The starting design was a nanobody of 118 residues, directed against the hydrogenase maturation factor HypA from Desulfovibrionaceae.

Target sequence: MHEISLMSDIMRIATEELVRHGGRRLTLVRVRYGVLNQIVPDAMRMAFDAFIAGTPHEGAALELKEEPLRLRCRGCGKEREAASREEMFRPCPSCGKFAGFECRAGDGIFLDHLEAE

Starting nanobody: EVQLVESGGGLVQPGGSLRLSCTASGMTYRIDSAGWYRQAPGNQRELAATIARSGLQIYADSVKGRFTISRDKNTVYLQMNSLKPEDTAVYYCHLYQRPGGGPPVDYWGQGTQVTVSS

Modelled complex:
């Protein structure tokens, strides 16, 4: 259900941008998402195939890229790649403080690139 | 009736930061996406950034890595960092709604000027 709703937004915005730029059909849709977003790639591909079936976009490719989690300590500012979200609830390994973390990457879903003809 | 109140524009030096905000009032339906378009003199209006209800984010290539869109209820924000003279434009808040069974509706703000002096 989450992937279907997400793909609906992707396809709406992708086709709006296609029309704005005078294109007739999509050939590539690239989506980038974080590990924290818990996206199921097979569900995304199934939804994509369903949205393009019987449309001018039939045959278009879907590229999916998962981004690793990167955290920045709010106390000392040091960034690192985190193994899991559980590290957000521990002291900073560099400075030892419970200042909390800013997620720099690995949380967010992006329509990254479109190609059309 | 739906009203959009934009704020946060202004004059800033290259490399500086601004935060735009747009608050919607009078809404009777959920907002399906919200974002910012911009128009420089002599150019057509172009998408800068949009965020959809699903969490999907879209950025123009020219602003990726420098701009961050976010939303809190009926307010959408655009954090603009590392500003360049080519970011100079009027920025328009844009809201999109698609009521069940009805035609889509677009709302536009009146625009806020962002000027990055070189």
């Amino acid at each position: 259900m989450h992937e279907i709703s997400l793909m609906s937004d992707i396809m709406r915005i992708a086709t709006e941008e296609l029309v704005r730029h005078g294109g007739r059909r999509l050939t590539l849709v690239r989506v980038r998402y974080g590990v924290l977003n818990q996206i199921v790639p097979d569900a995304m591909r199934m939804a994509f195939d369903a949205f393009i079936a019987g449309t001018p976009h039939e045959g278009a490719a879907l590229e999916l890229k998962e981004e690793p989690l990167r955290l920045r300590c709010r106390g000392c500012g040091k960034e690192r790649e985190a193994a899991s979200r559980e590290e957000m609830f521990r002291p900073c390994p560099s400075c030892g403080k419970f200042a909390g973390f800013e997620c720099r990457a690995g949380d967010g879903i992006f329509l990254d690139h479109l190609e059309a003809e | 009736e739906v009203q959009l109140v934009e704020s946060g524009g202004g004059l800033v030096q290259p490399g500086g930061s601004l935060r735009l905000s747009c608050t919607a009032s009078g809404m009777t339906y959920r907002i399906d996406s919200a974002g910012w378009y911009r128009q420089a003199p002599g150019n057509q209006r172009e998408l800068a950034a949009t965020i959809a209800r699903s969490g999907l984010q879209i950025y123009a290539d020219s602003v990726k890595g420098r701009f961050t869109i976010s939303r809190d209820k009926n307010t959408v924000y655009l954090q603009m960092n590392s500003l360049k003279p080519e970011d100079t434009a009027v920025y328009y808040c844009h809201l999109y709604q698609r009521p069940g069974g009805g035609p889509p509706v677009d709302y536009w703000g009146q625009g806020t000027q962002v000027t990055v002096s070189s």

Residues are numbered sequentially along each chain, not by an antibody scheme. All structures were computed, as was every verdict on whether a change strengthened, weakened or preserved binding.

The nanobody lay against a helix and a neighbouring strand of HypA, mainly through CDR2. Its Ala52 and Ser54 met Asp9 on the target helix, Leu56 and Ile58 touched both helix and strand, and Gln57 and Tyr59 ran along the strand. In CDR3, Tyr96 rested on the target's Arg12. From the framework, Tyr37 hydrogen-bonded to the target's Arg20 and Lys64 to the backbone of its Asp112.

The first trial was L56T. The binder's Leu56 had packed against the target's Leu6, Asp9, Ile10, Ile109, Phe110 and Leu111. The change was predicted to impair binding severely, and no reliable pose emerged. Threonine is shorter and more polar than leucine, and this design probably depended on filling that largely hydrophobic patch.

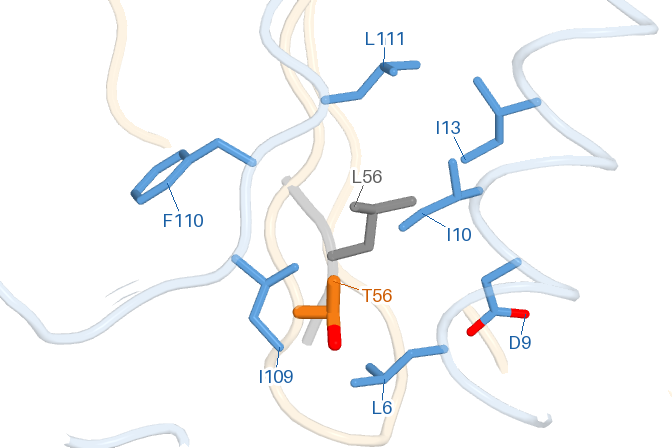
L56T near the target's Leu6, Ile10 and Leu111, with the old side chain gray, the new one orange and target residues blue. Each close-up shows one of several predicted models, with close polar atoms joined by dashes; the text counts only contacts that most of the models share.

The second trial, D32N/L56G/Y96W, altered the same leucine along with Asp32 of CDR1, which grazed the target's Arg12, and Tyr96, which packed on it. The modelled interaction became much weaker, with no dependable placement of the nanobody. Removing the leucine side chain is a plausible cause, though the changes could not be separated.

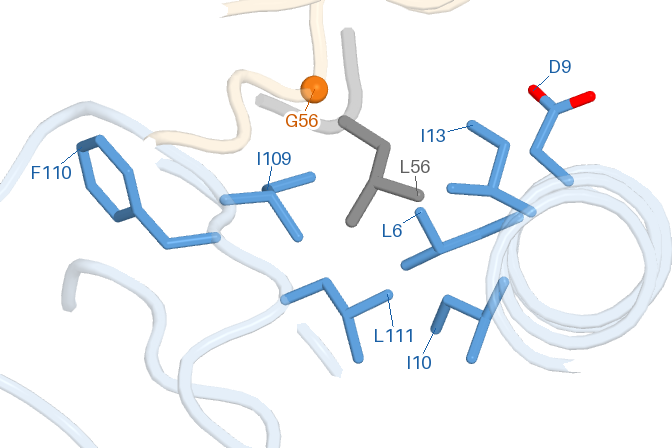
L56G overlaid on the earlier pose, near the target's Ile10, Ile109 and Leu111.

Next came A52P, at a CDR2 alanine that lay against the target's Asp9. By the model, this variant was far less likely to bind. Proline kept that contact and reached the target's Ile13, but the binder's Ser54 lost its backbone hydrogen bond to Asp9. The rigid ring may have distorted the loop that presented this bond.

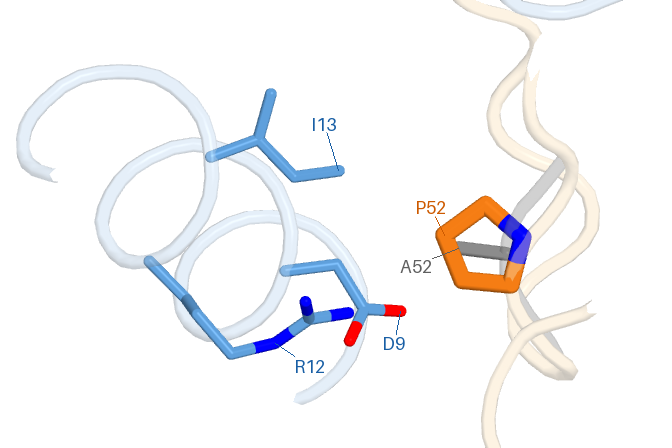
A52P beside the target's Asp9, Arg12 and Ile13.

S54I/G55F/Q57W replaced a cluster of CDR2 residues. Ser54 had touched the target's Leu6 and hydrogen-bonded to Asp9, Gly55 had brushed Ile109, and Gln57 had packed on Phe110 while pairing its backbone with Ile109 and Leu111. The combination was predicted to be very harmful, and the complex could not be modelled with confidence. Isoleucine lacks serine's hydroxyl, and the added bulk may have crowded a closely fitted loop.

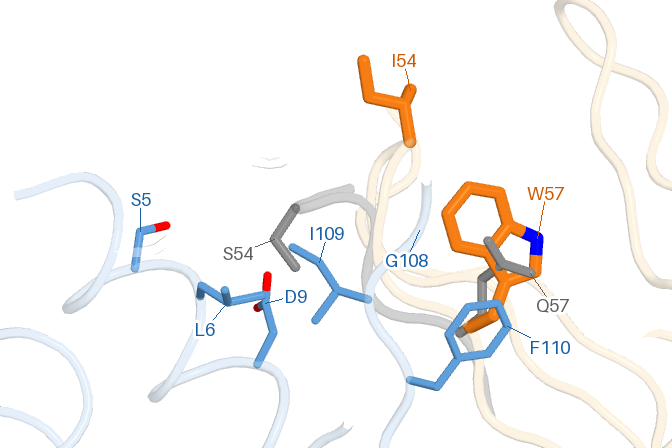
Q57W and S54I near the target's Leu6, Asp9, Ile109 and Phe110.

In S54D/L56V/Y96L, the residues exchanged were the serine bonded to the target's Asp9, the leucine between helix and strand, and the tyrosine on Arg12. Predicted binding fell sharply, and the model settled on no clear pose. An aspartate at 54 would face the like charge of Asp9, and valine would fill less space than leucine; either could have contributed.

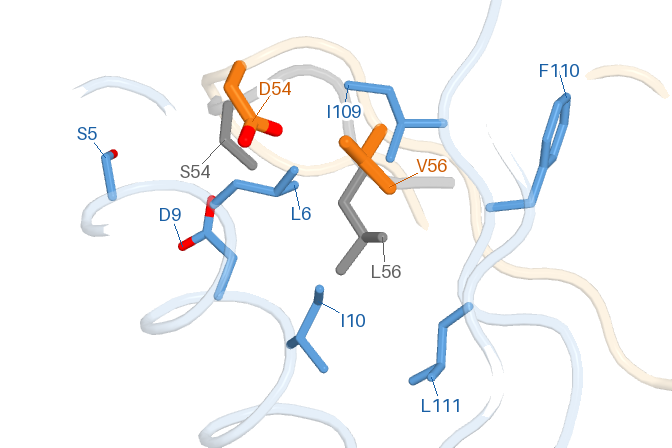
L56V and S54D overlaid on the earlier pose, near the target's Leu6, Asp9 and Ile10.

The sixth trial was D32I/L56S/I58F. Besides Asp32 at the edge of the target's Arg12 and Leu56 on the hydrophobic patch, it changed Ile58, which packed on the target's Ile13 and Leu111. The modelled interaction was far weaker, with no trustworthy pose. A small polar serine at 56 was a reasonable suspect, but the result said little about any one change.

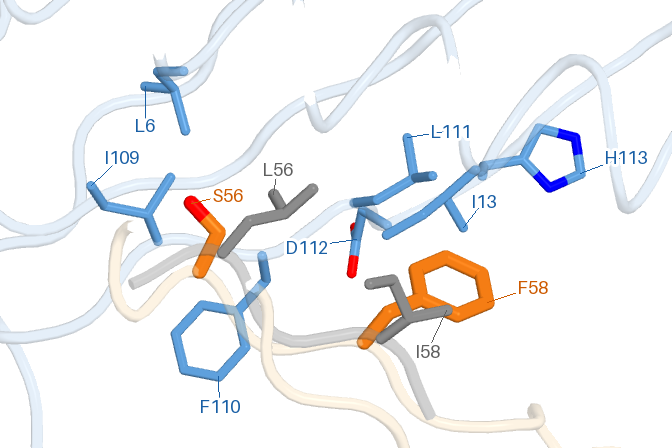
L56S and I58F overlaid on the earlier pose, near the target's Ile13, Phe110 and Leu111.

Y96N then tested on its own the CDR3 tyrosine that lay against the target's Arg12. It was predicted to impair binding, and the starting design remained the current lead. Asparagine only skimmed the target's Arg12 and Glu16, while the binder's Arg98 came to pack on Arg12 and form a salt bridge with Glu16. Those gains apparently did not make up for exchanging a large ring for a small polar group.

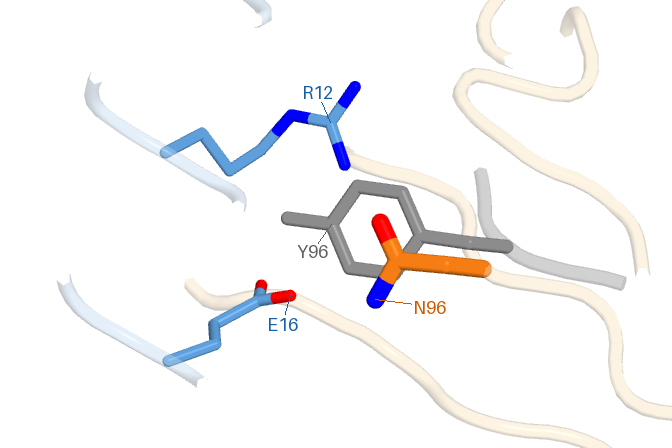
Y96N beside the target's Arg12 and Glu16.

L56I/I58F/Y96I changed the leucine between helix and strand, the isoleucine on the target's Ile13 and Leu111, and the tyrosine on Arg12. Together these were predicted to improve binding, and the variant became the current lead. Ile56 kept the leucine's contacts except with Leu6, Phe58 retained Ile13 and Leu111 while reaching Glu17, and Ile96 made no lasting contact. Broader coverage of the helix by the ring was a possible reason, although this trial alone could not assign credit.

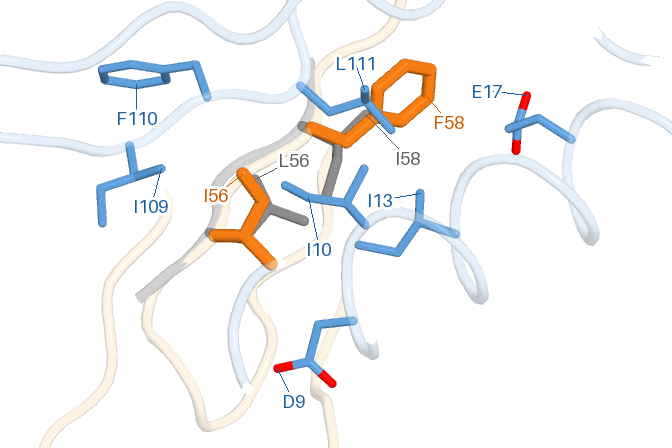
L56I and I58F among the target's Ile10, Ile13, Glu17 and Leu111.

On this background, R98E reversed the charge of a CDR3 arginine that sat close to the target's Arg12, which is also positive. The change was predicted to be harmless but no help, and was not kept. Glutamate found no stable partner, suggesting that any repulsion between the arginines had cost little.

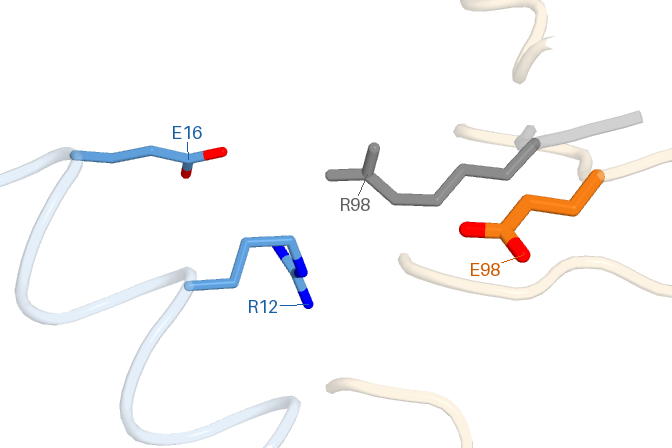
R98E near the target's Arg12 and Glu16.

R98P put an uncharged ring in place of the same arginine near the target's Arg12. The modelled interaction stayed about as strong, and the current lead stood. Proline made no persistent contact, and the binder's Ile56 stopped packing on the target's Asp9. Position 98 appeared to contribute little in this design.

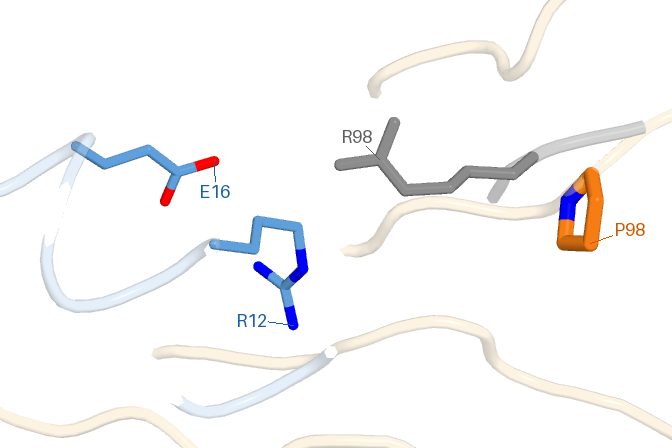
R98P near the target's Arg12 and Glu16.

The eleventh trial was R53Q/S54L/Y59A, all in CDR2. Arg53 had grazed the target's Asp9, Ser54 had hydrogen-bonded to it and touched Leu6, and Tyr59 had packed on Phe110. The variant was much less likely to bind, by the model. Gln53 still grazed Asp9, Leu54 lay on Ser5 and Leu6 without the hydrogen bonds, and Ala59 lost hold of the target. Ile56 traded Asp9, Phe110 and Leu111 for Leu6 and Ile13. The loop seemed to have slipped once its supports on both helix and strand were weakened.

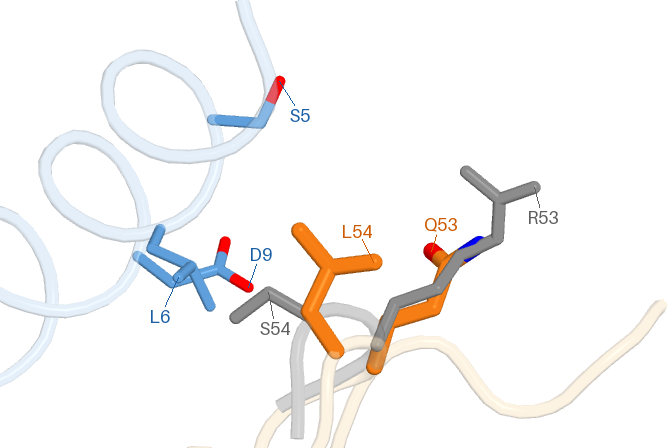
S54L and R53Q beside the target's Ser5, Leu6 and Asp9.

D32N removed the charge from Asp32, which in the current lead formed a salt bridge with the target's Arg12. Predicted binding was essentially unchanged, and the aspartate stayed. Asparagine made only glancing contact with Arg12, so the bridge was probably worth little, as is common for ion pairs exposed to water.

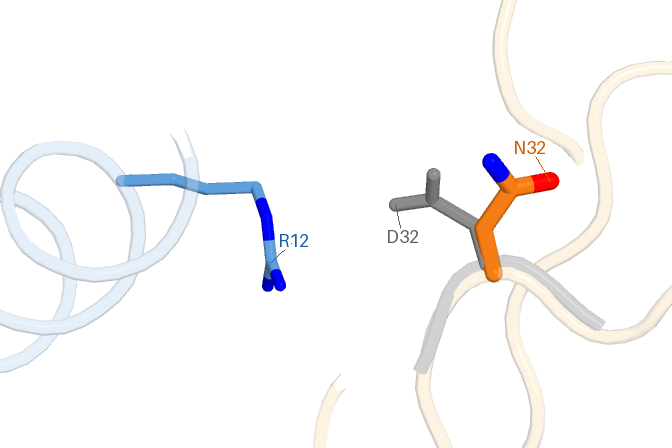
D32N beside the target's Arg12.

I56T followed, at the isoleucine that packed on the target's Asp9, Ile10, Ile109, Phe110 and Leu111. It was predicted to be roughly neutral and was not adopted. Threonine touched the patch only lightly, and the binder's Ser54 no longer packed on the target's Leu6. The contacts did not explain why threonine was tolerated here but not in the starting design; perhaps Phe58 now bore more of the load.

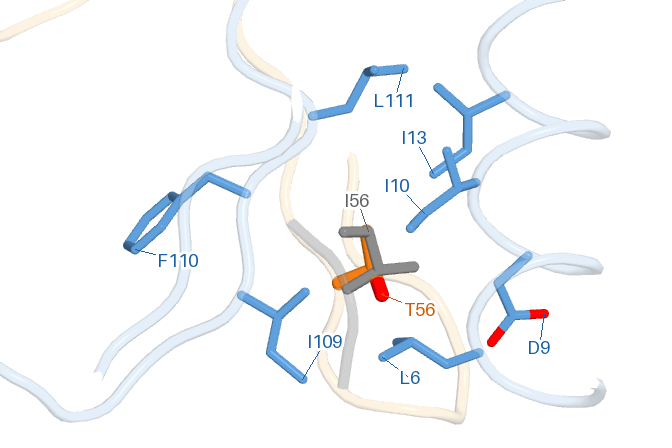
I56T among the target's Leu6, Ile10, Ile109 and Leu111.

F58I restored the original residue in place of the phenylalanine on the target's Ile13, Glu17 and Leu111. The modelled interaction became much weaker. Isoleucine held Ile13 and Leu111 but missed Glu17, and the binder's Ile56 lost its packing on Asp9. Arg98 gained contact with the target's Arg12 and a salt bridge to Glu16, again without rescuing the design. This single reversal isolated Phe58 as important to the current lead, probably because its ring spanned more of the surface.

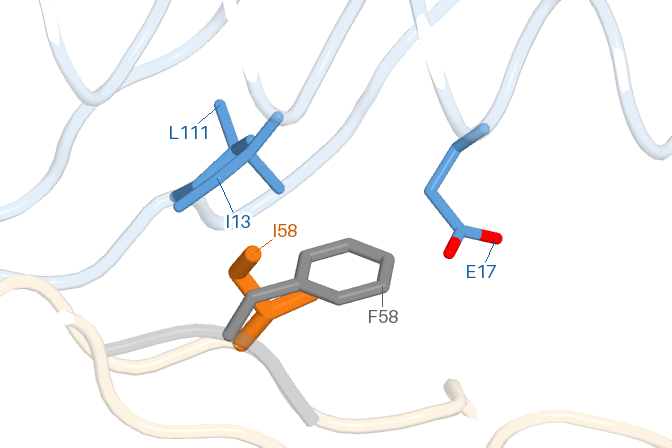
F58I beside the target's Ile13, Glu17 and Leu111.

A52S/I56T/Q57E changed the alanine on the target's Asp9, the isoleucine on the hydrophobic patch and the glutamine paired with the strand. It was predicted to impair binding greatly, and yielded no convincing pose. Since I56T alone had been tolerated, the other changes or their combination with it were implicated. Glutamate can make the same backbone bonds as glutamine, but its charge may have been unwelcome beside the target's Phe110.

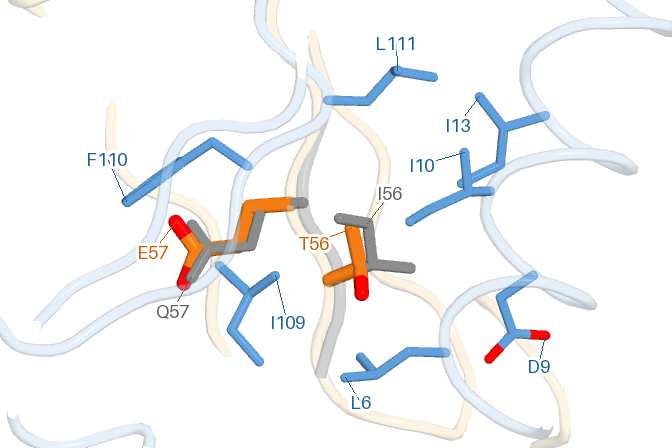
I56T and Q57E overlaid on the earlier pose, near the target's Ile109, Phe110 and Leu111.

S33R lengthened a CDR1 serine that had only just reached the target's Arg12. The change was predicted to be helpful and was carried into the current lead. Arg33 packed on the target's Ile13 and formed a salt bridge with Glu16; meanwhile Phe58 gained the target's Leu114, and Arg98 packed on Arg12. Arginine probably suited the site because its hydrocarbon stem could cover one helix residue while its charged tip met another on the next turn.

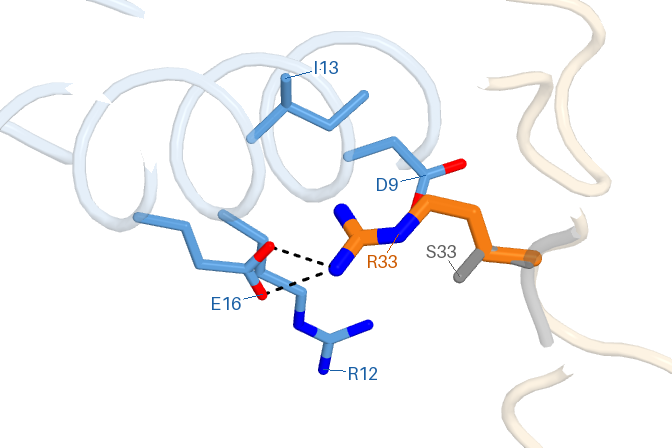
S33R near the target's Arg12, Ile13 and Glu16.

R33Q/A52P/F58Q replaced that arginine on the target's Ile13 and Glu16, the alanine on Asp9, and the phenylalanine on Ile13, Glu17, Leu111 and Leu114. By the model, binding became far less likely. The nanobody took a different pose, in which none of the new residues held steady contact. Losing both charge and ring, while adding a proline that had already fared badly alone, probably left too little to secure the original arrangement.

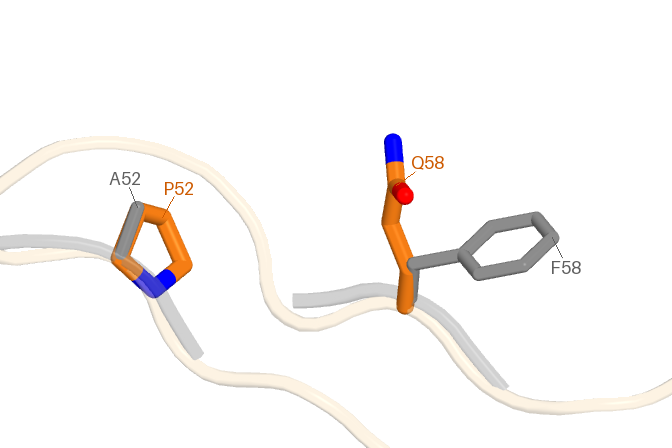
F58Q and A52P, with the old binder laid onto the new pose and no target residue near enough to draw.

T50K/G55Y/I56Q altered the CDR2 threonine on the target's Ile13, the glycine brushing Ile109 and the isoleucine between helix and strand. The set was predicted to be strongly harmful, and no pose could be assigned with confidence. Lysine and glutamine brought charged or polar ends to hydrophobic ground, and tyrosine may have strained the turn, but their separate effects were unknown.

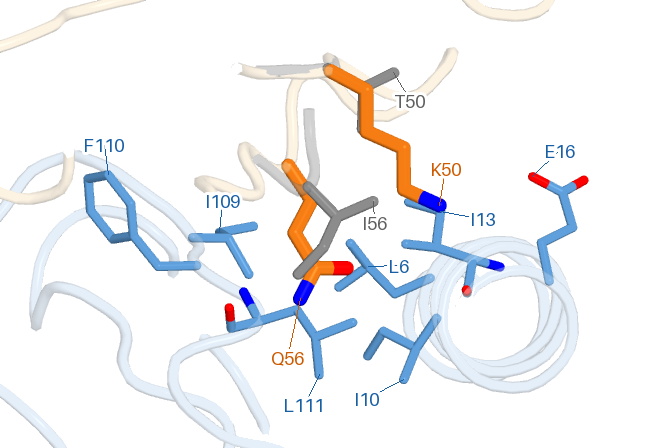
I56Q and T50K overlaid on the earlier pose, near the target's Ile10, Ile13 and Leu111.

The best design overall was therefore S33R/L56I/I58F/Y96I. It had a confidently modelled interface and was predicted to bind better than the starting nanobody.

Final sequence: EVQLVESGGGLVQPGGSLRLSCTASGMTYRIDRAGWYRQAPGNQRELAATIARSGIQFYADSVKGRFTISRDKNTVYLQMNSLKPEDTAVYYCHLIQRPGGGPPVDYWGQGTQVTVSS

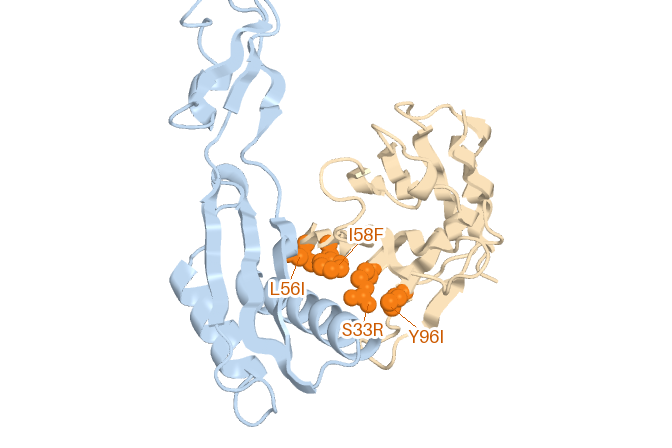
The whole final complex, with the target pale blue, the binder pale orange and the side chains that differ from the start as orange spheres.

Against this face of HypA, the predictions favored a binder whose CDR2 covered the hydrophobic surface between helix and strand. The clearest preferences were an aromatic ring at binder position 58, over the target's Ile13, Glu17, Leu111 and Leu114, and an arginine at 33, reaching Ile13 and Glu16. Leucine or isoleucine suited 56, where threonine was tolerated only in an improved background. The best designs also kept small residues at 52 and 55, Ser54 bonded to the target's Asp9, Gln57 paired with the strand and Tyr59 on Phe110, although most of these were varied only in combination.

Charges at binder positions 32 and 98, near the target's Arg12, mattered little where tested, and 96 could go without contact when the rest of the interface was favorable. The predictions argued against proline at 52, a return to isoleucine at 58, asparagine at 96, and combinations that crowded CDR2, made it more polar or removed its hydrogen bonds to the target's Asp9.